Tuning a minibinder against a JAB domain-containing protein

The target is a JAB domain-containing protein from unclassified Candidatus Bathyarchaeota.

Target sequence: MNKILIINQSVLDSILSYAKMAYPKESILILQGKTTKKSIEVNEVIIPPFATHGQGFSSFSPFMLPISFSIVGVAHSHPSGVLLPSTYDLNHVYGKFMIIVVYPFETEDNIAVFNKDGNQIQFEIADDT

Starting binder sequence: NEEYEFLKEMLKPLEEILAALEKAIEEEMKSKNKDRKLINKLLRAYAIFMKQYDRVVEEIEEMEREMAQ

A model of the two together, with the target as the first chain:
Amino acid sequence: MNKILIINQSVLDSILSYAKMAYPKESILILQGKTTKKSIEVNEVIIPPFATHGQGFSSFSPFMLPISFSIVGVAHSHPSGVLLPSTYDLNHVYGKFMIIVVYPFETEDNIAVFNKDGNQIQFEIADDT
Amino acid sequence: NEEYEFLKEMLKPLEEILAALEKAIEEEMKSKNKDRKLINKLLRAYAIFMKQYDRVVEEIEEMEREMAQ
């Protein structure tokens, strides 16, 4: 029933690099992708406006995106190292899933993906390099 | 208009990440024992954010042309 979630290597590298460079501040990226009957492929990221507000995660409005987008999810960084969504994260899911990325922001071992209910879901990494 | 201001607000964080990535790449390229896997990861991230930057700039420029009519 659930579709296979595929994260392109370039997107993973972007999520990790962005979170590392924002550290110790929390960061957020909007995830774009393509949805088929069998899969969701994450192939682009968007830095939302106001991403530099500091002092933890600030809310933003994705409805102001002027480009038709296949928003599939959101990525949240947790400088604390907690690889679980917060209650706040679960109440602010844009798209179909969320990626949590944690310190030290180095490899796919530092990410996990959760659906809107907070249940962890599996993903694959596609080499698009 | 709100859409135009939204696009303009996207530029600063993009410029910041691109500058940070450029600096990180330059520093690693100067290293005596440069880590090519790290350089390639940084270059891939740079390409993603540069693509978004170029798209945002193009959208802004199109809106400015329409406003001038």

All structures and changes in binding described here are predicted, not measured.

The first variant combines Phe6 to Ile, Pro13 to Thr and Gln52 to Arg, and is predicted to engage the target far less strongly than the starting design, our initial reference. In that design, the binder's Phe6 rests on the target's Pro49, Met64, Leu65 and Pro66, Pro13 meets target Ile47 and Thr52, and Gln52 hydrogen-bonds to the target's Ile47 backbone. The variant has no reliable pose, so the cause is unclear.

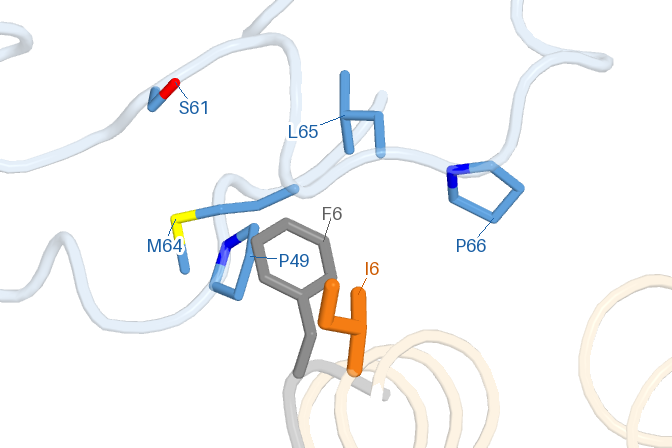
Phe6 to Ile near target Pro49, Met64, Leu65 and Pro66, with the old side chain gray, the new one orange and target residues blue. Dashes in these pictures mark polar contacts in a single prediction; the text goes by what most predictions agree on, which may be fewer bonds.

Once Phe6 to Ile, Pro13 to Trp and Arg44 to Tyr are introduced, the predicted interaction weakens sharply. Tyrosine lacks the charge behind the binder's Arg44 salt bridge to target Asp13, and tryptophan needs much more room than proline. Either could matter, but the binder cannot be placed with confidence.

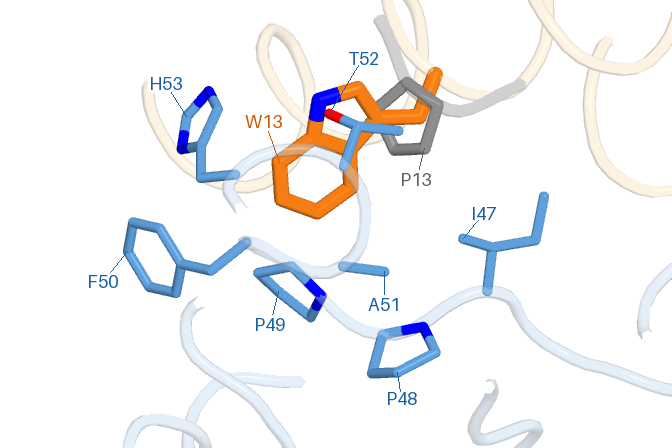
Pro13 to Trp beside the target loop from Ile47 to His53.

When Lys51 to His and Gln52 to Arg are applied, binding is expected to weaken greatly. The binder's Lys51 forms a salt bridge with target Glu44, which a mostly neutral histidine would struggle to keep, and arginine may be too long for glutamine's site. Again, no dependable pose emerges.

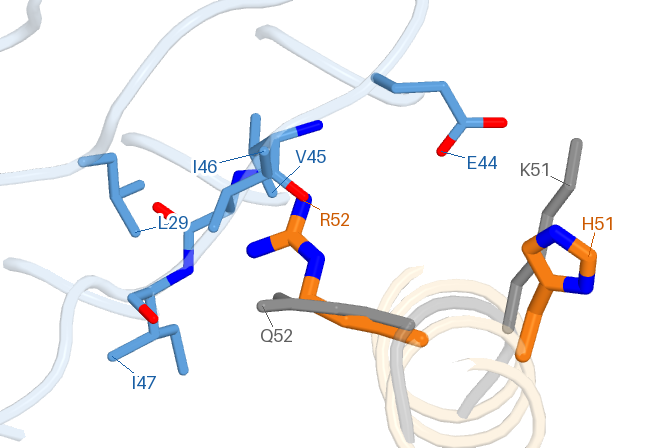
Lys51 to His and Gln52 to Arg, laid onto the reference pose near target Glu44, Ile46 and Ile47.

The variant with Glu2 to Ala and Arg55 to Leu is modelled to bind less strongly than the reference. Neither original residue makes a firm contact. The binder's Leu55 now leans on target Pro66, while Phe6 loses that same partner and Lys41 loses its hydrogen bond to the target's Glu106 backbone. A new hydrophobic contact may not repay losses elsewhere.

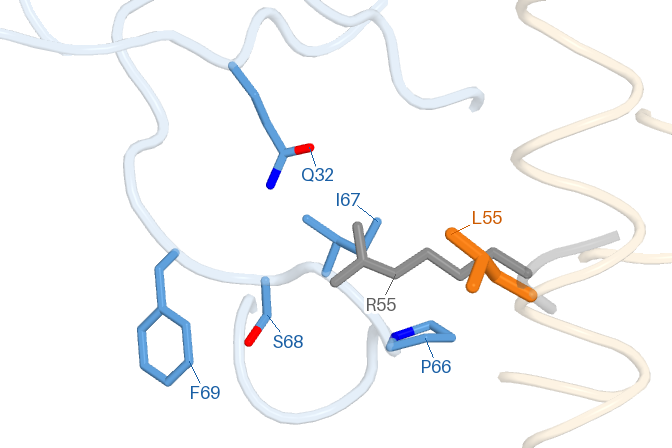
Arg55 to Leu near target Gln32, Pro66 and Ile67.

With Ile48 to Val and Glu59 to Asn, the computed interaction strengthens, and this variant becomes the reference. The binder's Val48 sits against target Ser10 and Ser14 just as isoleucine does, and position 59 has no stable contact in either form. A smaller side chain may fit that helix face more easily, but the contacts do not explain the gain.

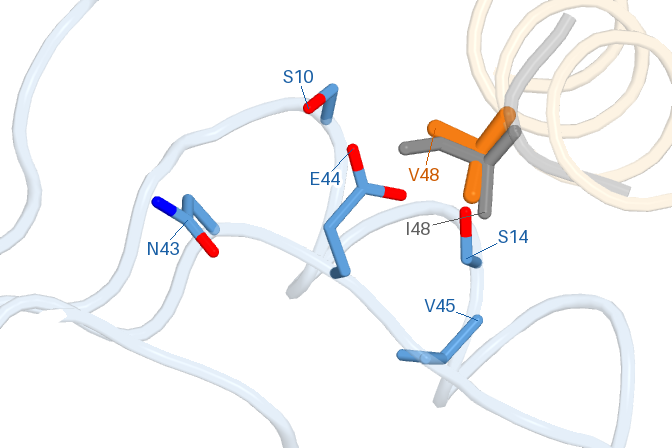
Ile48 to Val facing target Ser10 and Ser14.

When Glu3 to Lys, Arg44 to Phe and Ala45 to Pro are applied, predicted binding falls steeply. The binder's position 3 leaves target Pro66, and Phe44 keeps target Thr129 but gives up the salt bridge to Asp13. Although the binder's Pro45 presses on target Asp13, Ser14 and Ser17, proline tends to distort helices, which might explain why Val48 loses both its serine partners.

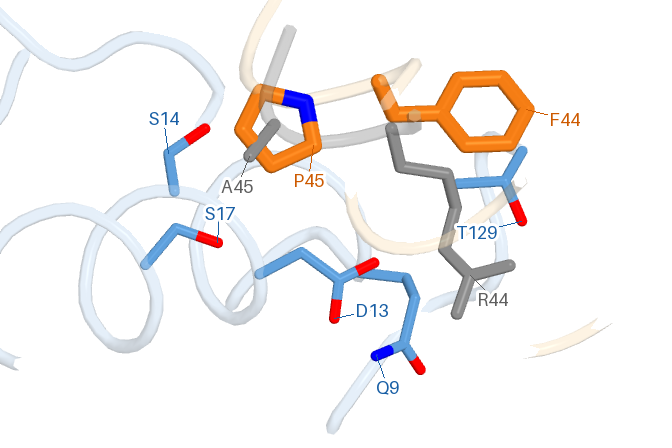
Ala45 to Pro and Arg44 to Phe near target Asp13, Ser14, Ser17 and Thr129.

The variant with Phe6 to Tyr and Gln52 to Phe is predicted to engage the target much less strongly. The binder's Tyr6 trades target Pro66 for Phe60 and a hydrogen bond to the Ser61 backbone. Its Phe52 still touches target Ile46 but cannot reproduce glutamine's hydrogen bonds to the Val45 and Ile47 backbone. Leaving those polar groups unpartnered is a plausible cost.

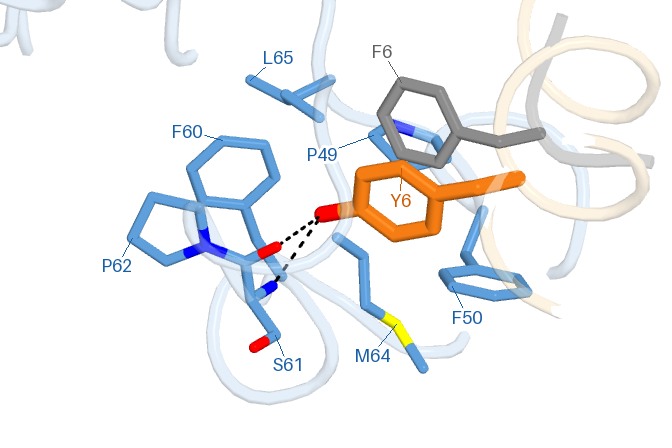
Phe6 to Tyr among target Pro49, Phe60, Ser61, Met64 and Leu65.

Once Phe6 to Tyr and Gln52 to Phe are introduced together with Arg55 to His, the modelled interaction is again far weaker than the reference's. In the current reference, the binder's Arg55 hydrogen-bonds to target Gln32 and pairs with Glu44. The shorter histidine is unlikely to do both, though there is no trustworthy pose to confirm this.

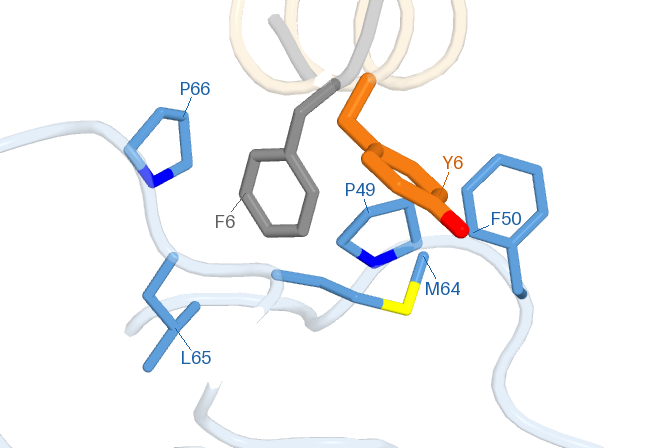
Phe6 to Tyr, laid onto the reference pose near target Pro49, Met64, Leu65 and Pro66.

When Phe6 to Ala and Leu14 to Tyr are applied, binding is expected to strengthen, and both mutations enter the reference. The binder's Ala6 retains only target Pro49 and Met64, while neighboring Leu7 picks up Pro66. Its Tyr14 keeps leucine's contact with target Ile47 and adds a hydrogen bond to that residue's backbone. The binder's Gln52 exchanges its Ile46 contact for a hydrogen bond to target Gln32. The gain could reflect the new bonds, relief of crowding, or both.

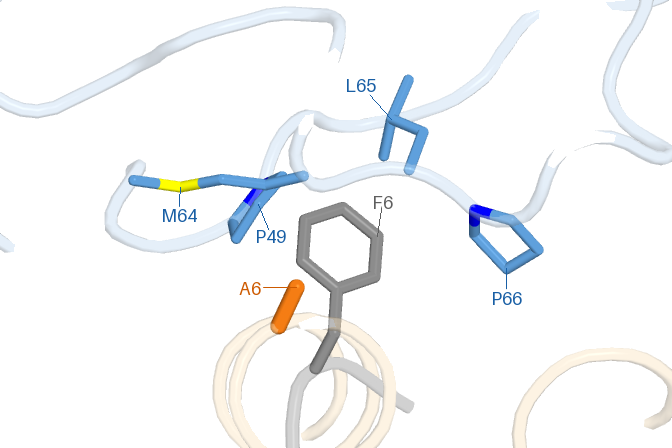
Phe6 to Ala near target Pro49, Met64, Leu65 and Pro66.

The variant with Leu21 to Asn and Lys41 to Asp is computed to bind far less strongly. The binder's Asn21 turns a glancing contact into a hydrogen bond with target Ser17, but Asp41 puts a negative charge beside target Asp13, where lysine was complementary. Repulsion probably contributes, and the binder's Val48 and Phe49 also lose target Ser14 and Leu29, respectively.

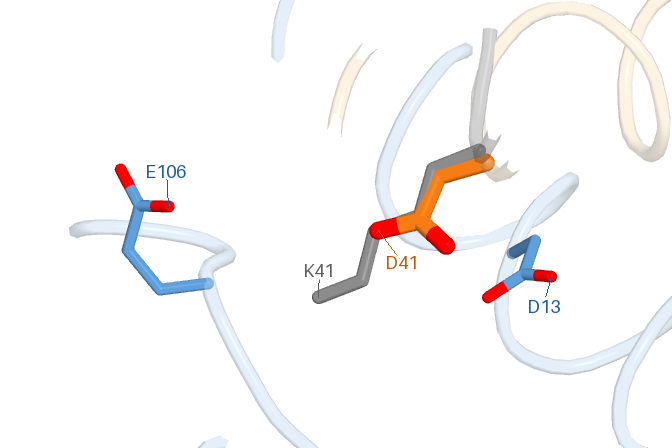
Lys41 to Asp near target Asp13 and Glu106.

Once Glu9 to Asn and Ala45 to Ile are introduced, the predicted interaction stays about the same, so the reference stands. The binder's Asn9 keeps target Pro49 and Phe50 and gains a backbone-to-backbone hydrogen bond with Phe50. Its Ile45 touches target Asp13 and Ser17 instead of Ser14. Elsewhere, the binder's Arg55 gains hydrogen bonds while Arg44 loses its salt bridge, so gains and losses may cancel.

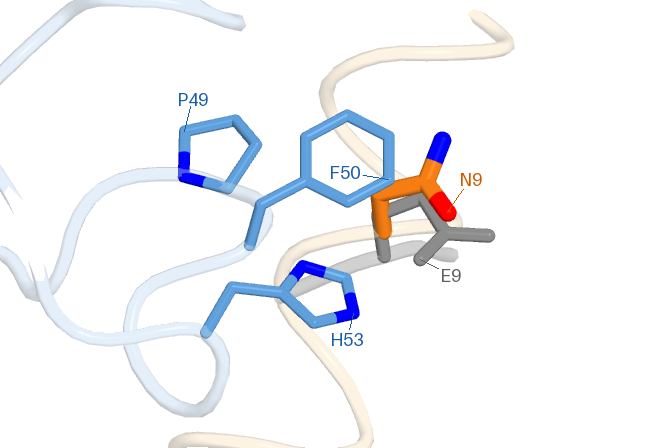
Glu9 to Asn beside target Pro49, Phe50 and His53.

When Glu9 to Asn, Pro13 to Leu and Ile17 to Val are applied, modelled binding strengthens, and all three are carried forward. The binder's Asn9 hydrogen-bonds to the target's Phe50 backbone. Its Leu13 keeps target Ile47 and Thr52, drops Ala51, and should suit a helix better than proline. Its Val17 stays on target Tyr18 while exchanging Met21 for Ile47. No mutation can be credited alone.

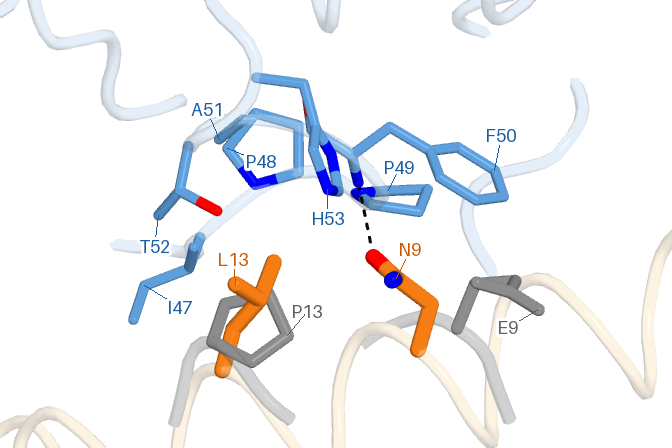
Pro13 to Leu and Glu9 to Asn along the target loop from Ile47 to His53.

The variant with Met10 to Glu, Val17 to Trp and Ala20 to Met is predicted to bind less strongly. The binder's Trp17 adds target Ser17 and Met21, and Met20 stays on Met21. However, Glu10 puts a charge against the target's nonpolar Pro49, and the binder's Ala6 and Asn9 lose that proline, with Asn9 also losing its hydrogen bond. Charge or extra bulk may unseat this end of the first helix.

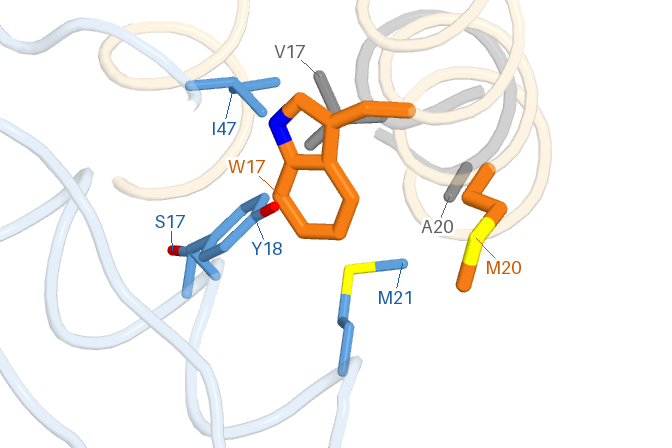
Val17 to Trp and Ala20 to Met against target Ser17, Tyr18, Met21 and Ile47.

With Leu13 to Ile, Lys41 to Asn and Gln52 to Arg, the computed interaction weakens drastically. These mutations alter the binder's packing on target Ile47 and Thr52, remove a positive charge beside target Asp13, and replace the glutamine now bonded to target Gln32 and Glu44. No convincing pose is found, as with each earlier Arg52 variant, which makes that mutation a suspect.

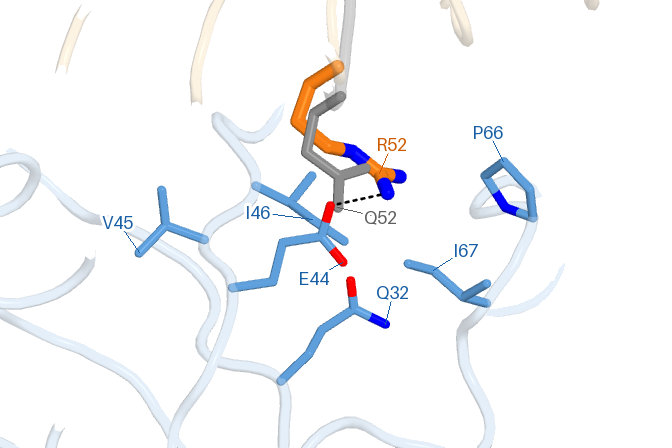
Gln52 to Arg near target Gln32, Glu44, Val45 and Ile46.

When Glu2 to Tyr, Phe49 to Trp and Gln52 to Leu are applied, binding is expected to weaken greatly. The binder's Tyr2 settles on target Met64. Its Trp49 gains a hydrogen bond to target Ser17 but loses Leu29, suggesting the larger ring seats differently. Its Leu52 touches target Glu44 but cannot supply glutamine's hydrogen bonds.

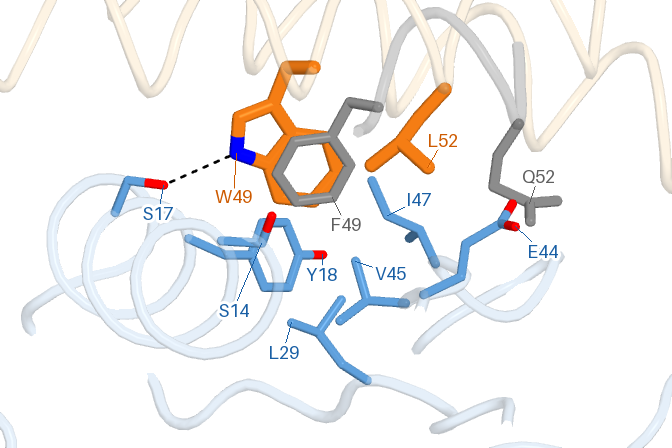
Phe49 to Trp and Gln52 to Leu near target Ser17, Tyr18, Leu29, Glu44 and Ile47.

The variant with Ala45 to Tyr and Val48 to Leu is modelled to engage the target far less strongly. Both original binder residues lie against target Ser14, with Val48 also on Ser10. Enlarging them together may hold the helices apart, although the pose is too uncertain to show this.

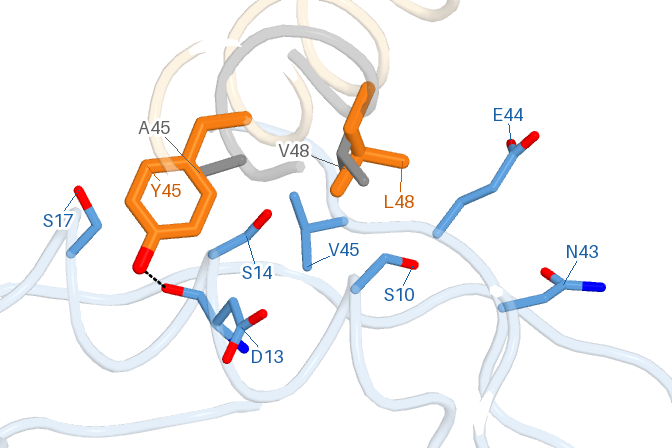
Ala45 to Tyr and Val48 to Leu facing target Ser10, Asp13, Ser14 and Ser17.

Once Met10 to Phe and Arg55 to Asn are introduced, the predicted interaction drops sharply. The binder's Phe10 extends beyond target Pro49 to Met64 and Leu65, but Ala6 and Asn9 lose Pro49, and Asn9's hydrogen bond disappears, as in the Glu10 variant. The short, neutral Asn55 also forfeits the salt bridge to target Glu44. Both losses may contribute.

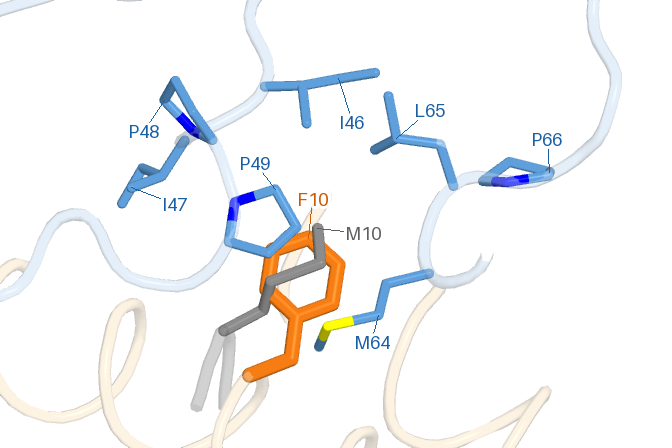
Met10 to Phe near target Pro49, Met64 and Leu65.

When Lys23 to Arg and Arg55 to Lys are applied, predicted binding is essentially unchanged, and neither is kept. The binder's position 23 has no lasting target contact either way. Its Lys55 only grazes target Glu44, so the salt bridge itself seems dispensable, though keeping a positive charge nearby may help.

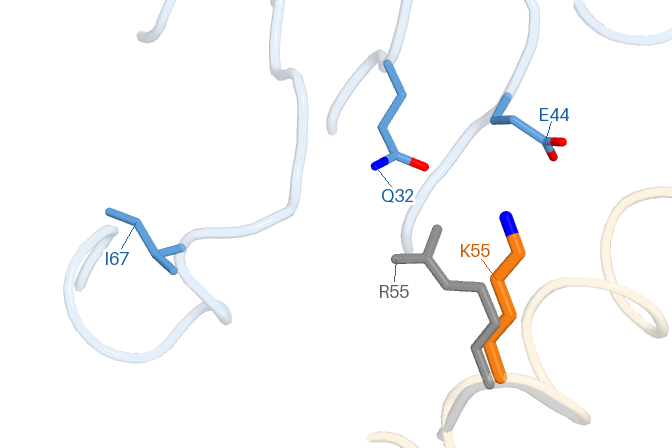
Arg55 to Lys near target Gln32, Glu44 and Ile67.

The best design carries Phe6 to Ala, Glu9 to Asn, Pro13 to Leu, Leu14 to Tyr, Ile17 to Val, Ile48 to Val and Glu59 to Asn. It is predicted to bind far more strongly than the start, with a confidently modelled interface.

Final binder sequence: NEEYEALKNMLKLYEEVLAALEKAIEEEMKSKNKDRKLINKLLRAYAVFMKQYDRVVENIEEMEREMAQ

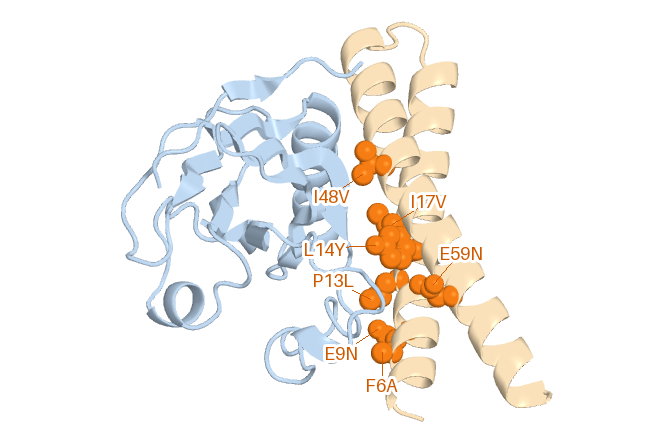
The final complex, with the target pale blue, the binder pale orange and side chains that differ from the start as orange spheres.

On the binder's first helix, the predictions favor a small Ala6 and a flexible Met10 against target Pro49, with Leu13 and Val17 on target Ile47. Asn9 and Tyr14 add hydrogen bonds to the target's backbone at Phe50 and Ile47. On the second helix, they favor compact Ala45 and Val48 against the target's serines, and Phe49 on the nonpolar patch of target Tyr18, Leu29, Val45 and Ile47. Positive binder residues at 41 and 44 complement target Asp13, and those at 51 and 55 complement target Glu44, while the binder's Gln52 supplies hydrogen bonds.

Because mutations always come in groups, these preferences are inferences. The predictions argue against replacing the binder's Gln52 with arginine or a hydrophobic residue, placing an acid beside target Asp13, putting proline at binder position 45, and adding bulk that gains local contacts at the expense of established ones.